# Minibinder interface with a Streptomyces transferase

The target is a transferase from Streptomyces.

Target sequence: MTTLARPTAPLRADCIADTAGGLTFDVTVDARGGAAHLVLRRREGHQEVFLPLTPGTGGRLRAALPSSVLLPEGCWDAYARVADDEWRLMPGVMDLRAADGRVPYETRHGNLSLRCGPAG

Starting binder sequence: MLVINFYLRSGDIVRIEISERRPSYRELARAVERAARELRARGLEPIAMVLTASEPPPPPRDPRDLDDD

Predicted structure:
């Protein structure tokens, strides 16, 4: 018998854009016993970006997407991954006043994604 | 084949190719940790990893997690 429990409450990531073109994500997730990453997965593509989730205060973990990390154009879906478990992230508070070219957004299902580059 | 680009704090990129079939997440995590450890022993700090595979990942099982917008 296998139970692949998904949290009953949404797993949210607060998103902050900085003036250097980077993004930071703050997530409340239990990362005991394993490496934790924020994963950006290119929709209809073959790429994934793993950003380490590092401890902050209050049980929050933080991931950074610096401007030096180049993302191909497209939509990228955000997940938290700890050990072998993965959860689709939902947006929390978003401070995107400085966002440029790589913009977090809420999908129609209420999930967190990232739109990169011109839609064309 | 799986290609991993390690983005370093310096701005440099280290590219590693894995010719094996798509590894399990556990196998991937061990390979990434070993590579990162080797880079740090050389004074290089990885800040992000970009993975490119020959096949896309499977869609999520929960349809609420699948987006098309």

All structures and binding effects described here are predicted by computation, and none has been measured.

## The helix and the third strand

Introduced into the starting binder, R21E and L28M produce a predicted gain in binding. Binder position 21 is in a loop and has no lasting contact with the target as either residue. In the helix, L28 lies against target F50, whereas M28 reaches target E48. Around it, binder Y25 moves from target R81 to R41 and E48, and binder A29 meets target F50. The flexible methionine may let the helix settle more favorably, though the mutations are not tested separately. Both are kept, and this variant becomes the reference, the best design so far and the base for further mutations.

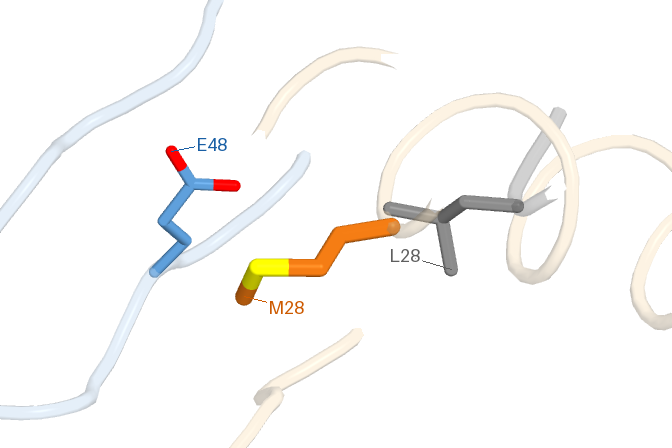
L28M near target E48, with the old binder laid onto the new pose, the old side chain in gray, the new one in orange and the target residue in blue. The close-ups each come from a single predicted structure, whose polar contacts are dashed; the description keeps to bonds found in a majority of the models.

Weaker binding is computed for A29Y with T52Q. In the helix, Y29 touches target F50 and R81 as alanine does, and in the third strand Q52 adds a hydrogen bond to its existing neighbor, target Q47. However, binder M28 leaves target E48, and binder D67 loses its salt bridge to target R88. A ring may be too bulky at the spot where the helix rests on the target. The reference is unchanged.

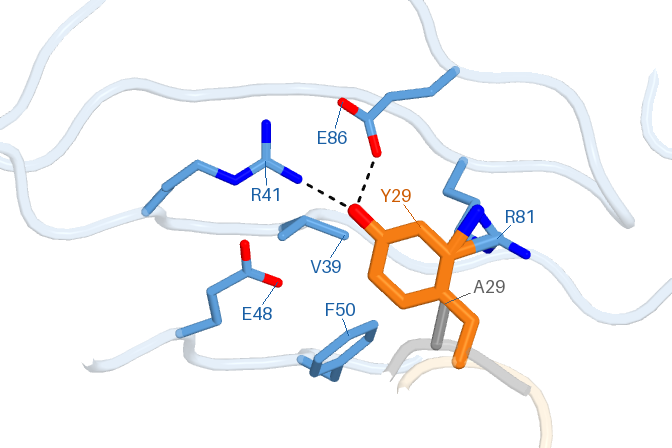
A29Y among target R41, E48, F50 and R81.

Given M49R and A53K, both in the third strand, binding is expected to diminish. Both positions keep their backbone hydrogen bonds to the target strand, R49 still lies against target F50, and K53 adds a salt bridge to target E48. Meanwhile, binder Y25 and M28 both lose touch with that glutamate. The lysine may compete with the helix for it, and arginine may suit an aromatic neighbor less well than methionine does. Neither mutation is kept.

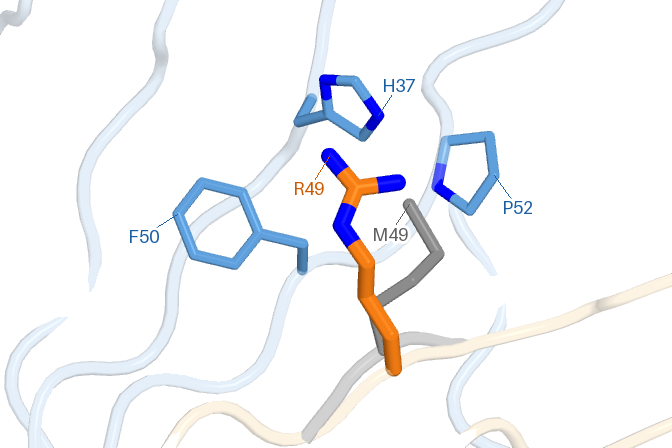
M49R beside target H37, F50 and P52.

Adding the loop mutations P46V and E55L to the reference produces a large predicted loss in binding. Before and after, binder position 46 only grazes target P52, and position 55 only grazes target H46, so their own contacts do not explain the result. The effect may be indirect, since binder M28 parts from target E48 and binder A29 from target F50 and R81. The variant is dropped.

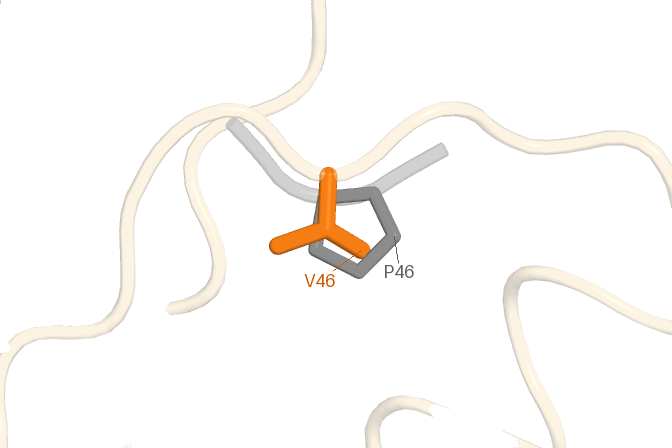
P46V, with no target residue near enough to be drawn.

For Y25Q with I47W, the computed result is much weaker binding. In the third strand, W47 turns a marginal contact with target P66 into a firmer one. In the helix, Q25 rests on target R81 and gives up the tyrosine's contacts with target R41 and E48. Binder M28 also leaves target E48, while A29 and V32 come away from target F50. The loosened helix plausibly costs more than the tryptophan adds, and the reference stands.

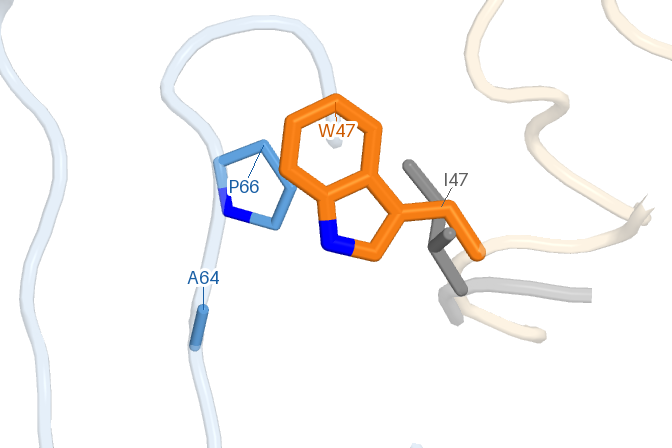
I47W next to target A64 and P66.

With V50N and T52Y in the third strand, binding is expected to fall sharply. Binder N50 stays against target V49 and adds hydrogen bonds to target Q47 and the backbone of target L70. Binder Y52 keeps the threonine's contact with target Q47 and also hydrogen-bonds to it, but binder A48 loses target V69. Polar groups must shed water to enter an interface, and the new bonds may not repay that cost beside a nonpolar patch. Both mutations are discarded.

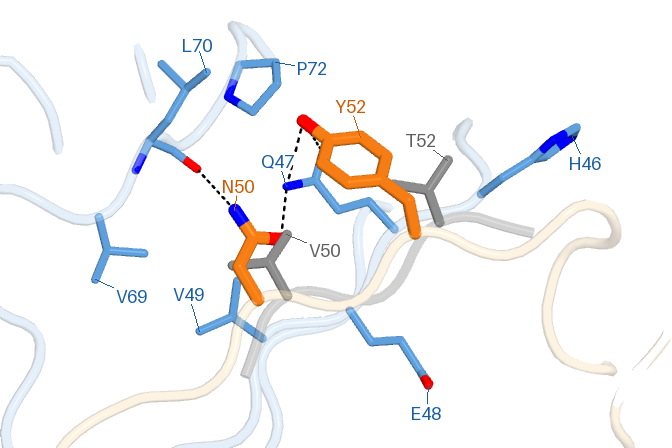
V50N and T52Y with target Q47, V49, V69 and L70.

## The C-terminal tail and the ends of the strand

Placed in the reference's tail, D65S and D67S produce a predicted gain in binding. Binder D65 only skims target Y79 and R88, whereas S65 hydrogen-bonds to target E86 and, through its backbone, to target R41 and Y79. S67 gives up the aspartate's salt bridge to target R88 and its bonds to target T107, H109 and N111, but also escapes the like charge of target D77. Binder D68 takes over the bridge to R88. Thinning out the negative charge may let the tail find a better arrangement. This variant becomes the reference.

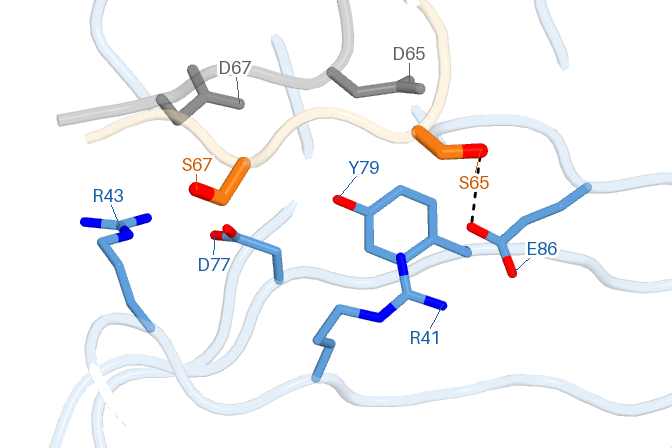
D65S and D67S near target R41, R43, D77, Y79 and E86, with the old binder laid onto the new pose.

Much weaker binding is computed for A48L with D69P. In the reference, strand residue A48 sits against target V69, and the binder's terminal D69 forms a salt bridge with target R108. The variant cannot be placed reliably on the target, so its contacts are unknown. Leucine may crowd a site that fits alanine, and proline removes a charge while restricting the backbone. Neither is carried forward.

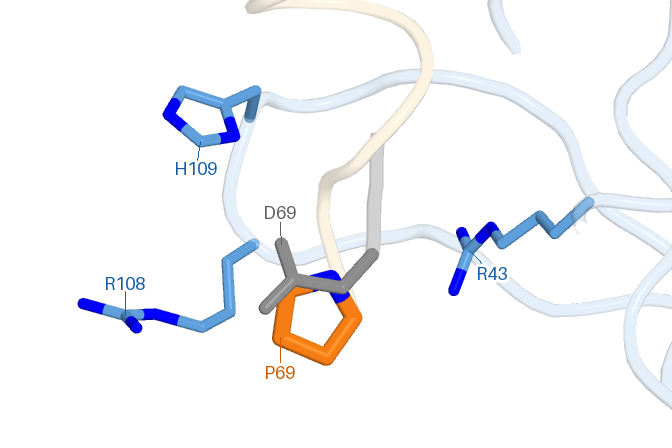
D69P with target R43, R108 and H109.

Given A53P and D68L, binding is expected to improve. At the end of the strand, A53 makes backbone hydrogen bonds with target H46, whereas P53, which has no amide hydrogen, rests against that residue. In the tail, L68 trades the aspartate's salt bridge with target R88 for a backbone hydrogen bond to it, and loses the other aspartate contacts, including the unfavorable approach to target D77. Binder D69 gains a backbone bond to target N111. A stiffer strand end, less charge repulsion or both could account for the gain. Both mutations enter the reference.

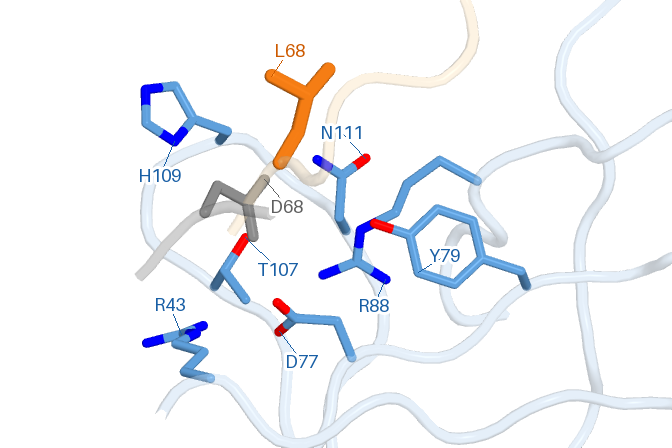
D68L among target D77, R88, T107, H109 and N111.

## The face around target E48 and F50

Introducing Y25T and L51E produces a predicted loss in binding. The short T25 hardly reaches target R41 and E48, which the tyrosine leans on, and lacks its hydrogen bond to target H46. In the strand, binder E51 keeps the backbone pairing with target E48, but loses the leucine's contact with target F50 and puts a negative charge beside E48. Lost packing and repulsion are both plausible causes. The reference is retained.

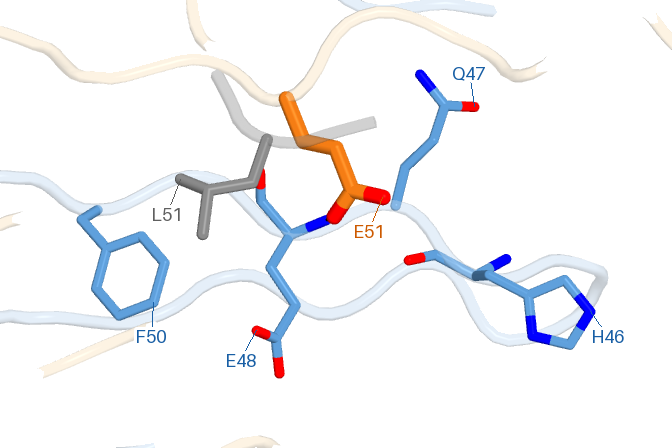
L51E alongside target H46, Q47, E48 and F50.

For the strand mutations M49Q and P53A, the computed binding is much weaker. Q49 keeps both the backbone pairing and the contact with target F50, and A53 regains a backbone bond to target H46 in place of the proline's packing. Binder L51 loses its packing against target E48, and binder P57 leaves target H46. The restored bond does not rescue the variant, perhaps because glutamine covers an aromatic ring poorly or because the proline's rigidity is missed. Neither mutation is kept.

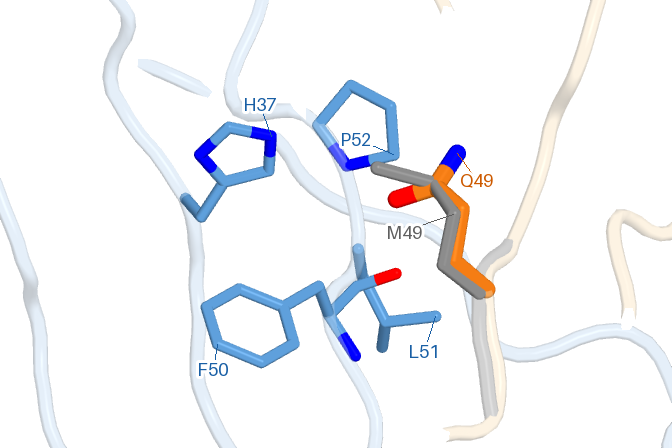
M49Q near target H37, F50, L51 and P52.

With Y25R and M28R in the helix, binding is expected to stay about the same. R25 remains against target R41, now with like charges close together, and loses the tyrosine's contacts with target E48 and H46. R28 replaces the methionine's packing against target E48 with a salt bridge. These effects may offset each other, and they suggest that a ring at position 25 is not essential. The reference keeps Y25 and M28.

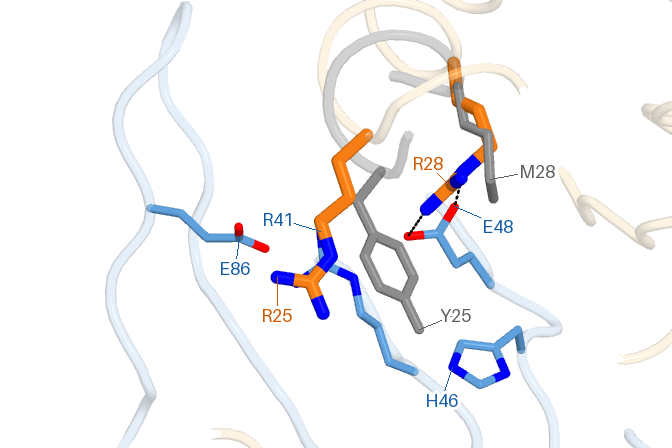
Y25R and M28R with target R41, H46, E48 and E86.

## Strand side chains and the interface rim

Introduced together, A48R and D69K produce a large predicted loss in binding. Binder A48 normally touches target V69, while D69 now lies against target R43 and hydrogen-bonds to target H109 and N111. No dependable bound structure emerges for the variant. As with A48L and D69P, a larger residue at 48 comes with loss of the terminal aspartate, so crowding cannot be separated from the effect of placing lysine near target arginines. The variant is set aside.

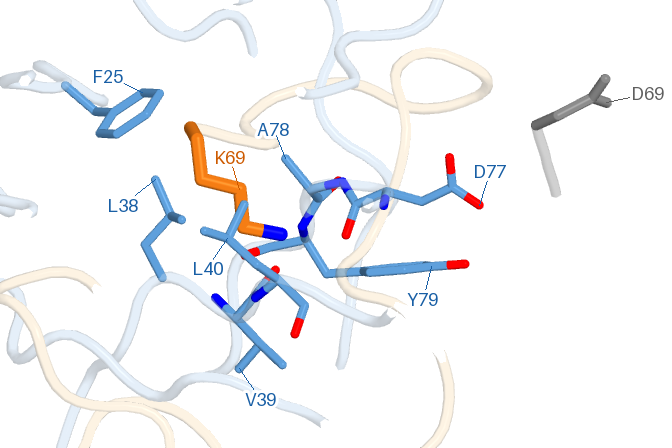
D69K, with the variant laid onto the earlier design's pose and target L38, V39, L40, D77 and Y79 among the residues drawn.

Far weaker binding is computed for R26M with T52R. In the reference, helix residue R26 only brushes target R81 and D84, while strand residue T52 sits against target Q47. The variant's position on the target is too uncertain to give new contacts. Position 52 is the more closely engaged, and a long charged side chain may fit badly there, but this pair alone cannot show that. The reference stands.

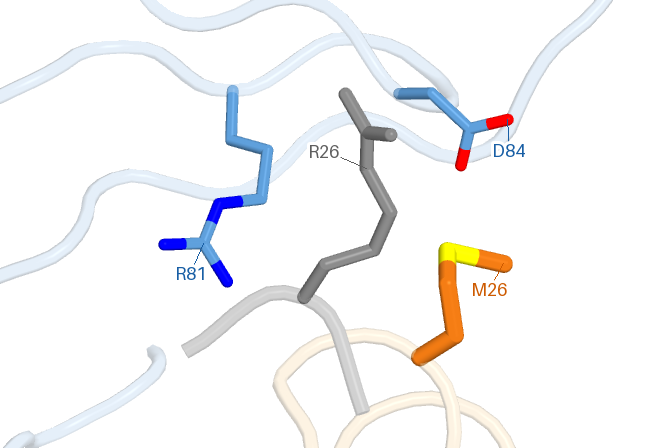
R26M near target R81 and D84.

Given R26M and R30K, both in the helix, binding is expected to be essentially unaltered. M26 settles against target D84, which R26 scarcely reaches, and K30 preserves the salt bridge that R30 makes to the same aspartate. Either positive residue seems to serve at position 30. Because R26M is tolerated here, T52R becomes the likelier cause of the preceding loss. The variant is not adopted.

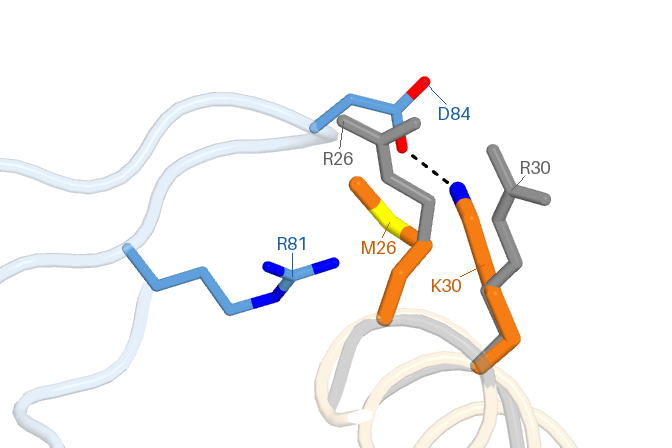
R26M and R30K beside target R81 and D84.

In the reference, M49F and P56I produce a large predicted loss in binding. Strand residue M49 pairs with the backbone of target F50 and lies against it, and loop residue P56 rests on target H46. The variant has no trustworthy placement for comparison. A rigid ring may not fit where methionine can bend, or removing the proline may loosen the loop. Both mutations are dropped.

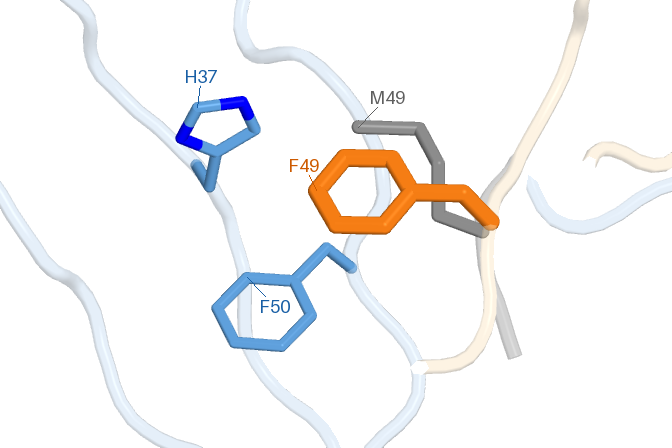
M49F next to target H37 and F50.

For R61S with L68D, the computed binding is about unchanged. Binder loop position 61 makes no consistent target contact either way. In place of the leucine's backbone bond, D68 recovers its salt bridge to target R88 and its contacts with target H109 and N111, but again approaches the negative target D77. Binder D69 loses hydrogen bonds to H109 and N111 in turn. This even trade hints that A53P mattered more than D68L in their joint gain, though neither is isolated. The reference stays as it is.

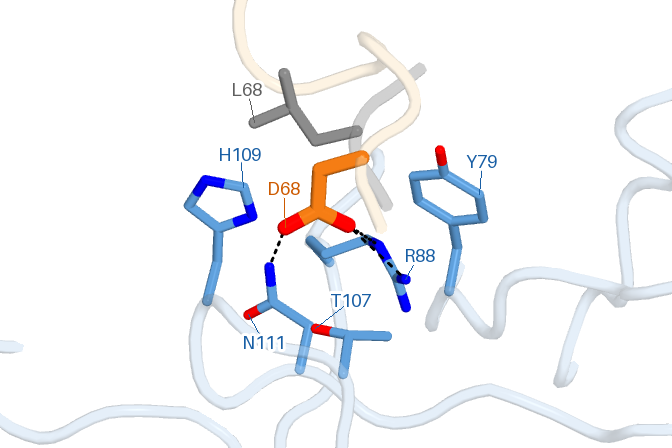
L68D among target Y79, R88, T107, H109 and N111.

With R26H and M49K, binding is expected to be greatly diminished. Binder R26 is at the fringe of the interface, near target R81 and D84, whereas M49 directly engages target F50. The variant cannot be positioned with confidence, so no new contacts can be assigned. Since position 26 tolerates methionine, the charge at 49 is the stronger suspect, although histidine is not tested alone. Neither mutation is kept.

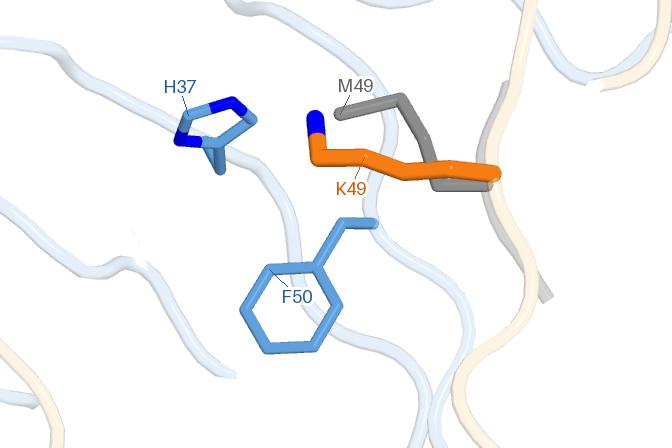
M49K beside target H37 and F50.

## The interface as a whole

The best design overall carries R21E, L28M, A53P, D65S, D67S and D68L. It is predicted to bind far better than the starting binder, and its interface is modelled with confidence.

Final binder sequence: MLVINFYLRSGDIVRIEISEERPSYREMARAVERAARELRARGLEPIAMVLTPSEPPPPPRDPRSLSLD

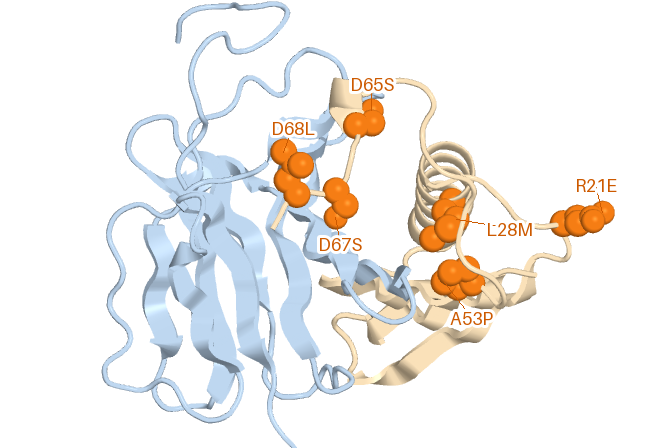
The whole final complex, with the target in pale blue, the binder in pale orange and the side chains that differ from the start as orange spheres.

The predictions favor a binder strand that pairs with target F50 and E48 through the backbone of positions 49 and 51, with nonpolar side chains along it. The preferred residues are a small alanine at 48, flexible methionine at 49, valine at 50, leucine at 51 and a compact threonine at 52. Prolines at 53, 56 and 57 then gather around target H46. Because the mutations come in pairs, these single-position preferences are inferences.

On the binder's helix, the predictions favor long side chains at 25 and 28 that reach target R41 and E48, with tyrosine and methionine doing about as well as a pair of arginines. Small A29 and nonpolar V32 cover target F50, and arginine or lysine at 30 pairs with target D84. The favored tail is less acidic than the starting one, with serines at 65 and 67 and the terminal aspartate retained. Binder positions 26, 61 and 68 allow some latitude.

The changes to avoid are those that recur in variants with weaker predicted binding: enlarging position 48 or 52, replacing M49 with a charged, polar or aromatic residue, making 50 or 51 polar, shortening 25, and replacing D69. An added hydrogen bond or salt bridge is not enough to justify a mutation, and the predictions generally favor keeping the helix and strand seated together over target E48 and F50.